The target, a STAS/SEC14 domain-containing protein: MNHSFEINHEKKYIHYRHSGTIERQDVRRAWEQLILMPEFSRENYNLISDYRDAKFAFTTKDIPIVDSFLISLKDILKDKRNAVIVDGPNETLFSLMYETTASKKLDFHIKTFTTLESAINFLL

The starting design, a 66-residue minibinder: SIKKMSAESRELKREVKKKLMKRLKNTNHGDDPWSERMIRQVEKPLEKMFAKMDDGEIYELLKDLL

The two are predicted to dock like this:
């Protein structure tokens, strides 16, 4: 699993790119890195979670585990937007399930897109 | 009976699938609307995913769609 990020200071978002096979622990590791970035944890920057070059290797059994972890971050996540970009049907389904579960438990606004342009527009 | 539980399970999955597909059509705002082809691309994977889940799991994860 590889990841990289680029910070857009003008539009105040972090473009977090993921590639390769994504397991449950890779999701946690990515979030642990992200919350160490002051732009995310203190300066209220939004997030683009780009999985277009990635494939999810987790199951529906992992969803409650990820949800519990995100709930532990709720103060940092409050009022933020997360534009998720996907390119495959499996990744699309998991993203939609996170939209429905996380938005009810958190004030964290997740939406799923297929293009970068639409993802950026959701953050503005 | 097993037949009754299977029929009830099929109805739950059909209703949740219907609402999730409707949410997919309505969630994308701006200039990236989900195309009919993209919507169809998720339908079979969703059916396969539900075949591996029991009704309790579907209910717990997706009850807010019902």
């Amino acid at each position: 699993m590889n990841h990289s990020f680029e910070i857009n200071h003008e539009k105040k978002y972090i473009h977090y790119r993921h590639s390769g096979t994504i397991e449950r622990q890779d999701v946690r590791r990515a979030w642990e890195q992200l919350i160490l970035m002051p732009e995310f944890s203190r300066e209220n920057y939004n997030l683009i979670s780009d999985y277009r070059d990635a494939k999810f290797a987790f199951t529906t059994k992992d969803i409650p585990i990820v949800d519990s972890f995100l709930i532990s971050l709720k103060d940092i996540l409050k009022d933020k937007r997360n534009a998720v970009i996907v390119d495959g049907p499996n990744e699309t389904l998991f993203s939609l399930m996170y939209e429905t579960t996380a938005s009810k438990k958190l004030d964290f606004h997740i939406k799923t897109f297929t293009t970068l342009e639409s993802a950026i527009n959701f953050l503005l | 009976s097993i037949k009754k539980m299977s029929a009830e399970s099929r109805e739950l999955k059909r209703e949740v699938k219907k609402k999730l597909m409707k949410r997919l059509k309505n969630t994308n705002h701006g200039d990236d609307p989900w195309s009919e082809r993209m919507i169809r691309q998720v339908e079979k994977p969703l059916e396969k995913m539900f075949a591996k889940m029991d009704d309790g799991e579907i209910y717990e994860l997706l009850k807010d769609l019902l």

The site centres on a helical stretch of the target that presents P89, T92, L93, F94, L96, M97 and T100. Target T60 and K61 form one flank, and the strand and loop running through T112, F113 and T114 form another. The binder meets this surface with three helices and their connecting loops. All structures and binding outcomes here are computed, not measured. Each variant applies its edits to the template, the best binder so far.

Is M38F/M53L predicted to render the binder less effective at binding the target? M38, in helix 2, rests on target T114, and the loop residue M53 on target T60. Yes, the prediction is less effective binding. No reliable pose emerges, so we cannot tell how either replacement sits or which is responsible. The starting design remains the template.

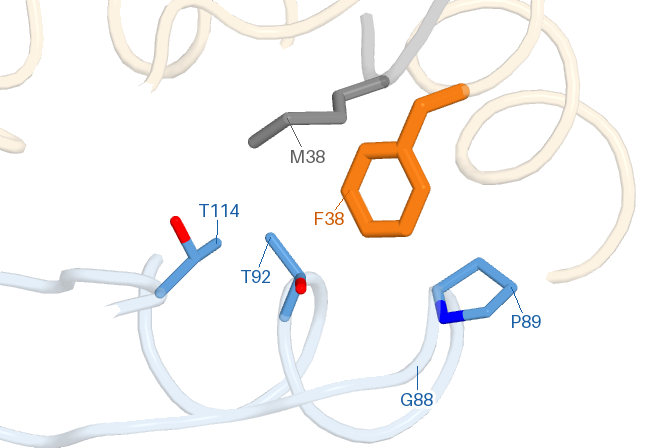
M38F, with the old side chain in gray, the new one in orange, and target G88, P89, T92 and T114 in blue. In every panel, a dashed line is a polar contact in that particular model; some don't hold up in repeat predictions, and the text doesn't count them.

After T27V/L46A, how well is this binder expected to bind? T27, in a loop, only grazes target E99 and K111, while L46, in helix 2, lies against target L93. Probably less well than before. The placement of this variant is uncertain, but cutting leucine down to alanine plausibly leaves a gap over the hydrophobic middle of the site.

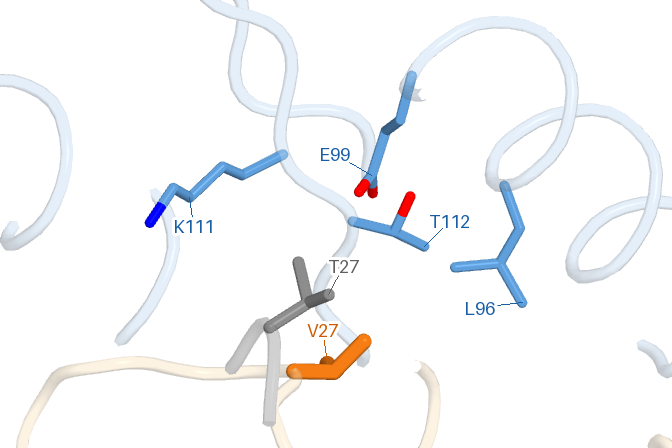
T27V, laid onto the template's pose, near target L96, E99, K111 and T112.

Can we order M53L/D64N without worrying about losing binding? M53 touches target T60, and D64, in helix 3, just reaches target T100 and K104. No, binding is expected to drop. There is no dependable pose to explain it. Removing a negative charge near a target lysine might cost some attraction, though the two edits cannot be separated.

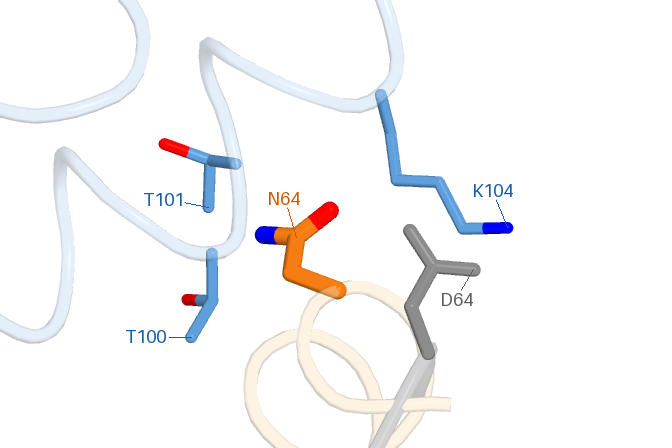
D64N, laid onto the template's pose, near target T100, T101 and K104.

Can anyone say whether L20F/D32A improves the predicted affinity? L20, in helix 1, has no consistent partner. The loop residue D32 touches target F113 and S118 and hydrogen bonds to T114, S118 and the backbone of T114 and T115. No, predicted affinity is steady, and the template stays. A32 gives up those contacts, while F20 reaches target L93, L96 and M97, and binder H29 gains a hydrogen bond to target T114. New hydrophobic contact may offset the polar loss, or the aspartate's bonds may be worth little.

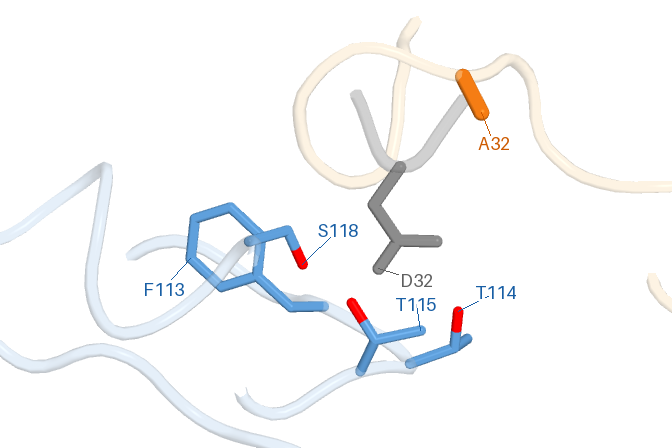
D32A beside target F113, T114, T115 and S118.

Does D31E/D32G favour modelled binding or disfavour it? D31 brushes target S118, next to the hydrogen bonds made by D32. The pair is predicted to disfavour it. E31 only skims target T115, and G32 holds no lasting contact. Binder R23 trades its contact with target T100 for a salt bridge to E99, and binder T27 meets target T112, but binder V42 and L61 lose target T92 and M97, respectively. Glycine may loosen the loop enough to shift the helices.

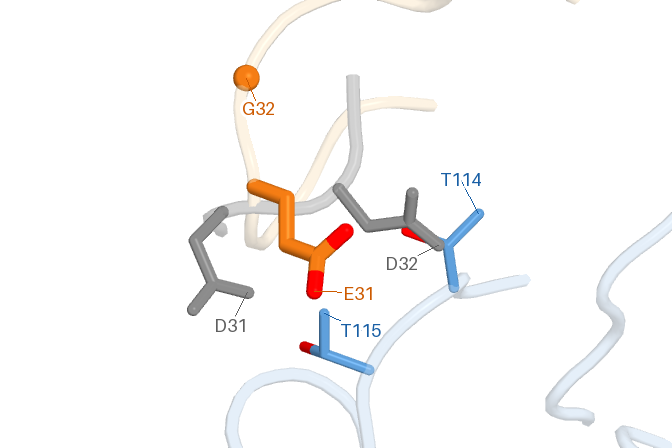
D31E/D32G near target T114 and T115, with the template laid onto the new pose.

Is L20H/R23K expected to be deleterious to binding? Both positions are in helix 1, where L20 has no regular contact and R23 leans on target T100. Yes, the prediction is that it is strongly deleterious. No trustworthy pose results. One possibility is that polar histidine suits the hydrophobic patch reached by F20 poorly, although the lysine's share is not isolated.

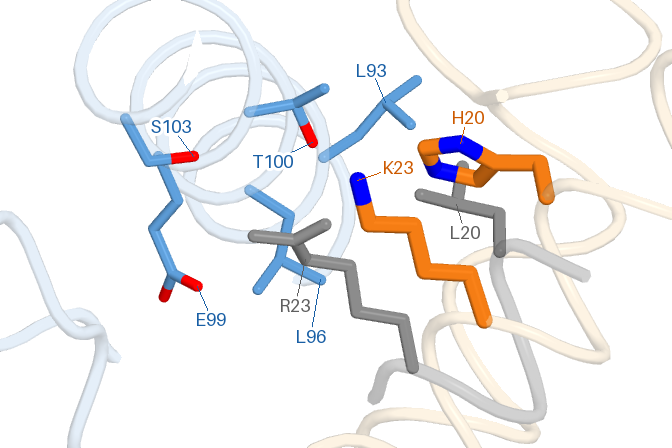
L20H/R23K with target L93, L96, E99, T100 and S103.

Should we expect L24K/L61Y to make the binder less effective? L24, in helix 1, covers target L96, and L61, in helix 3, covers target M97. Yes, it is predicted to be far less effective. The complex cannot be placed with confidence, so we have only chemistry to go on: lysine brings a charge to a greasy contact, and tyrosine needs more room than leucine. Either could do the damage.

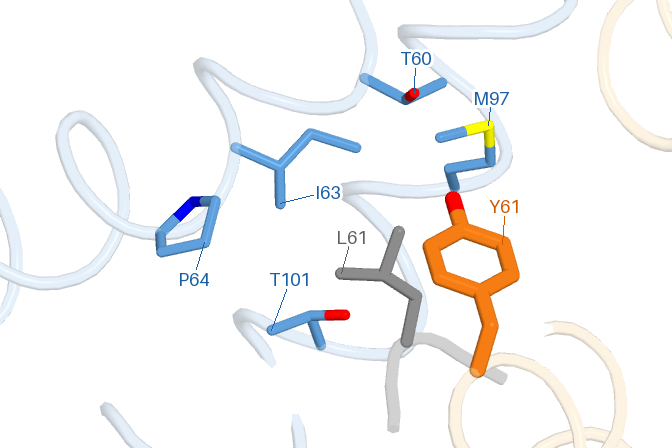
L61Y with target T60, I63, P64, M97 and T101.

How well is the binder predicted to bind after N28D/D31Y? These loop positions do little in the template, with N28 lacking a stable contact and D31 at the edge of target S118. It is expected to bind less well than before. D28 gains a backbone hydrogen bond with target K111, and Y31 finds no steady partner. These contacts do not explain the decline.

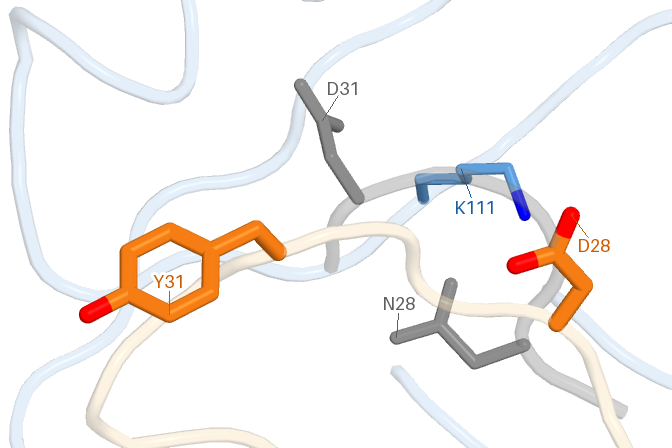
N28D/D31Y near target K111, with the template laid onto the new pose.

Could we order D32Y/W34N without fear of losing binding? D32 supplies its hydrogen bonds around target T114, and W34, in the same loop, lies across target T92, T112 and T114. Yes, binding is predicted to hold steady, so the template is unchanged. N34 leaves the interface, but Y32 settles against target T92, T112, F113 and T114 and hydrogen bonds to T92. Binder H29 gains target L96, while binder D31 meets target F113 and bonds to the T114 backbone. One aromatic ring appears to stand in for another.

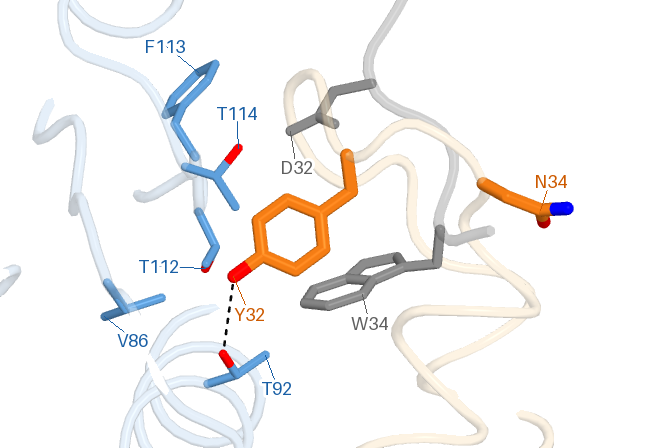
D32Y/W34N with target V86, T92, T112, F113 and T114, the template laid onto the new pose.

Would D32G/E57Q improve the predicted affinity for the target? Besides D32 and its bonds to target T114, T115 and S118, this involves E57 in helix 3, which forms a salt bridge with target K61. No, computed affinity drops, and the pose is unresolved. Both variants with G32 fare worse than those with alanine or tyrosine there, hinting at a cost of flexibility, but glutamine also cannot keep the salt bridge.

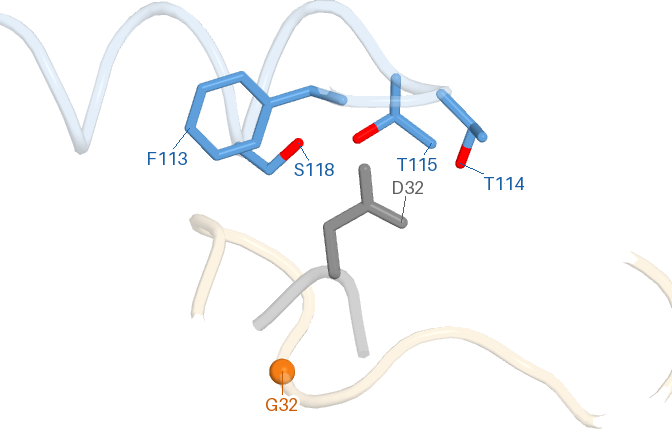
D32G, laid onto the template's pose, beside target F113, T114, T115 and S118.

Is modelled binding favoured or disfavoured by M38F/Q41D? In helix 2, M38 contacts target T114 and Q41 hardly reaches target P89. Favoured, by the prediction, and this variant becomes the template. F38 lies against target G88, P89 and T92, and D41 closes onto P89. Binder L20 now meets target L96 and M97, and binder R23 meets target E99, while D32 loses its bonds to target T114 and its packing against S118. A flat ring plausibly suits a glycine and proline surface. Yet M38F also appeared in a poorer variant, so the credit belongs to the pair.

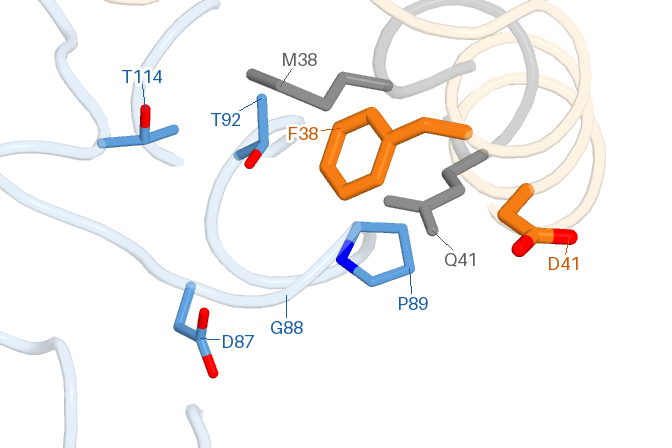
M38F/Q41D with target D87, G88, P89, T92 and T114.

Is L61S/D64E expected to harm binding? In the new template's helix 3, L61 sits against target T60 and I63, and D64 lies along target K105 in a salt bridge, close to the like charge of target D67. Yes, it is predicted to be very harmful. No convincing pose is found. Small, polar serine probably fails to replace leucine's hydrophobic contact, and the longer glutamate may also place its charge less well.

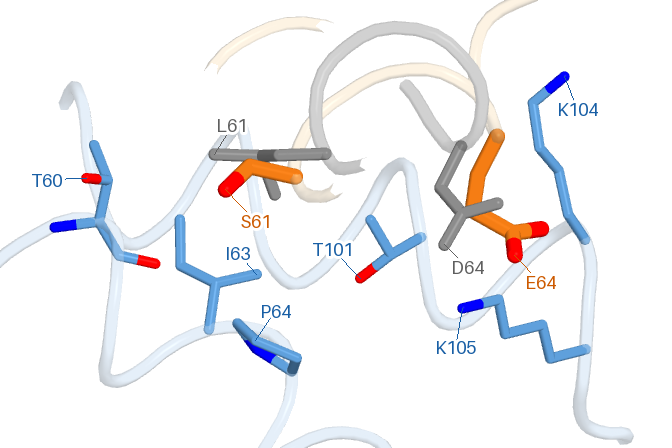
L61S/D64E, laid onto the template's pose, with target T60, I63, P64, T101, K104 and K105.

Is L46F/M53W predicted to leave the binder less effective? L46 touches target L93, and M53 touches target T60. Yes, modelled binding is far poorer. Both rings keep those partners, but binder P45 loses target L93, and binder L66 loses a backbone hydrogen bond with target K104. The added bulk may prop the surfaces apart, so keeping a contact need not mean keeping the fit.

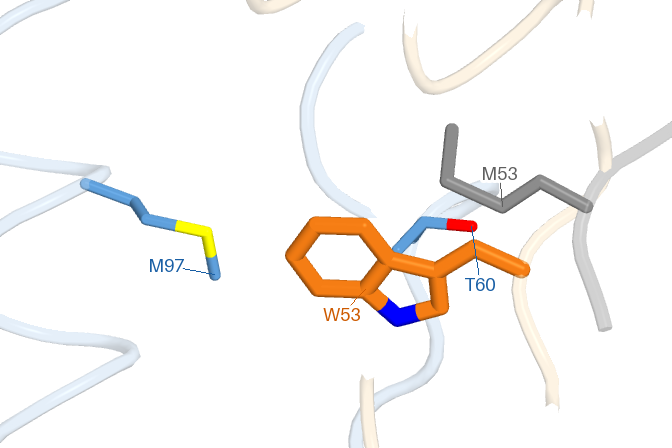
M53W beside target T60 and M97.

With R23Q/M49L in place, how well is the binder expected to bind? R23 lies along target L96, E99 and T100, with a salt bridge to E99 and a hydrogen bond to T100. M49, in helix 2, spans target T60, L93, F94 and M97. Less well than before, the prediction says. Q23 hydrogen bonds to target E99, T100 and the L96 backbone, while L49 keeps only T60. Binder D32 replaces H29 in bonding to target T114, and binder P45 moves from target L93 to P89. Branched leucine seems to lack methionine's reach, and the lost charge pair may add to the cost.

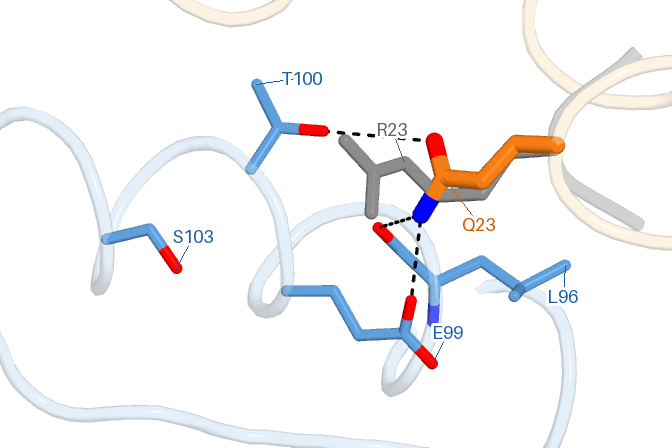
R23Q with target L96, E99, T100 and S103.

Can we order P45G/M53L and count on keeping binding? P45, in helix 2, rests on target L93, and M53 on target T60. Yes, binding is expected to improve, and both edits enter the template. G45 only grazes target L93, while L53 retains T60. Removing proline may let the helix seat more comfortably, though the contacts show no obvious gain. M53L appeared in two poorer variants, so its effect cannot be judged apart from its company.

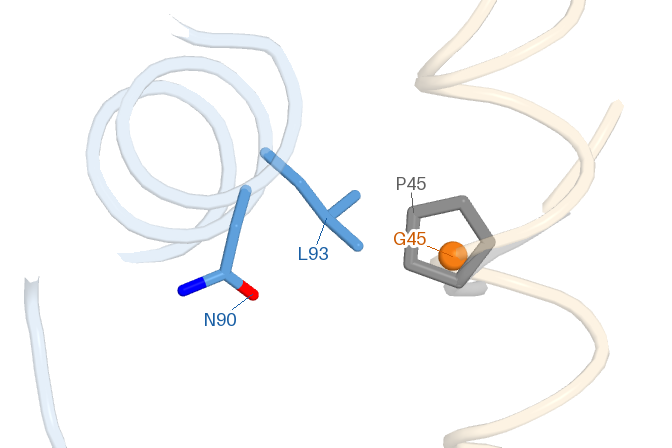
P45G beside target N90 and L93.

Who can say whether L20I/L66Q raises the computed affinity? L20 covers target L96 and M97, and the terminal L66 just brushes target K104. It does not: predicted affinity falls sharply. I20 keeps both partners, and Q66 makes a backbone hydrogen bond with target K104. Along helix 3, however, L61 loses target I63, D64 its salt bridge to target K105, and L65 its contact with target M97. That loosening probably accounts for the fall, though either edit could set it off.

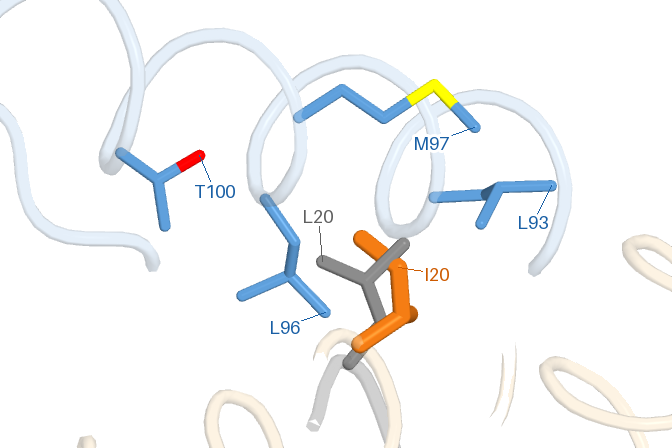
L20I with target L93, L96, M97 and T100.

Is T27V/H29T expected to work for binding or against it? In the loop after helix 1, T27 touches target T112, and H29 both touches and hydrogen bonds to target T114. For it, according to the prediction, and the template takes both edits. V27 stays on target T112, while T29 scarcely reaches T114. Valine swaps threonine's hydroxyl for a methyl, which may be easier to bury, and the histidine's bond seems dispensable. Neither edit is isolated, but the earlier decline with T27V/L46A now points more toward L46A.

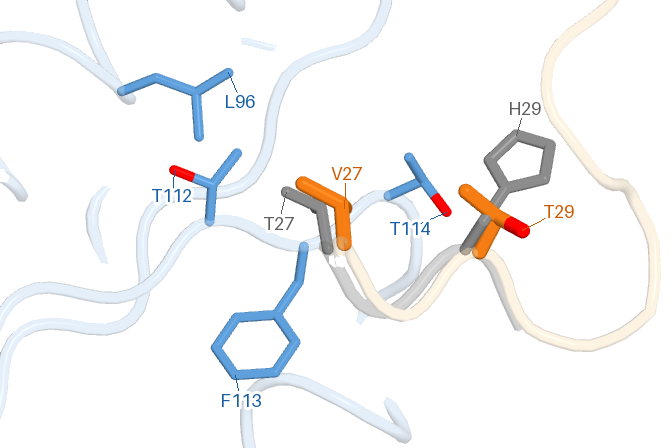
T27V/H29T with target L96, T112, F113 and T114.

Is R23K/K52E deleterious to modelled binding of the target? R23 pairs with target E99 and both touches and hydrogen bonds to T100, while K52, in helix 2, has no settled contact. No, it is predicted to be neutral, and the template stays. K23 keeps the salt bridge, E52 skims target T60 and K61, and binder M49 loses target L93 and F94. A positive charge may be enough at position 23, which casts suspicion on the histidine in L20H/R23K.

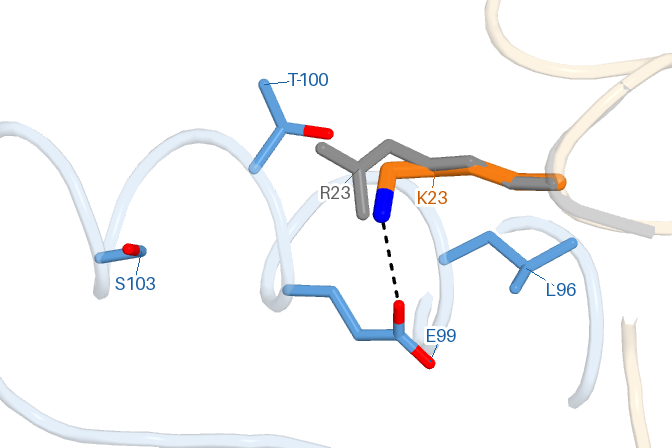
R23K with target L96, E99, T100 and S103.

The best design overall carries T27V/H29T/M38F/Q41D/P45G/M53L. Its interface is modelled with confidence, and it is predicted to bind far better than the starting design.

Its sequence: SIKKMSAESRELKREVKKKLMKRLKNVNTGDDPWSERFIRDVEKGLEKMFAKLDDGEIYELLKDLL

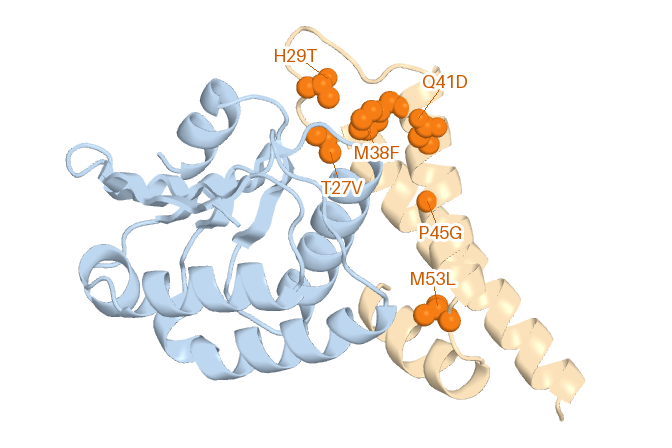
The whole final complex, with the target in pale blue, the binder in pale orange, and side chains that differ from the start as orange spheres.

What, then, does this target want? The predictions favour a fitted hydrophobic face over target L93, F94, L96 and M97, built from binder L20, L24, V42, L46, L65 and a long, flexible M49. Binder L53 and L61 extend it to target T60 and I63. They also favour aromatic rings around target T92: binder F38, introduced together with D41 beside target P89, and W34, for which a tyrosine at binder position 32 may substitute. Binder V27 against target T112, a small T29 and glycine instead of proline at 45 all belong to favoured pairs. At the rim, the preferred charges are positive at binder 23, facing target E99, and aspartate at binder 64, facing target K105.

Because the edits come in pairs, the cautions are inferences. The predictions argue against polar or charged side chains at binder 20, 24 and 61, alanine at 46, large rings at 46 and 53 together, glycine at 32, and changes that pull helix 3 off the target. Snug packing appears to count for more here than an extra hydrogen bond from a loop.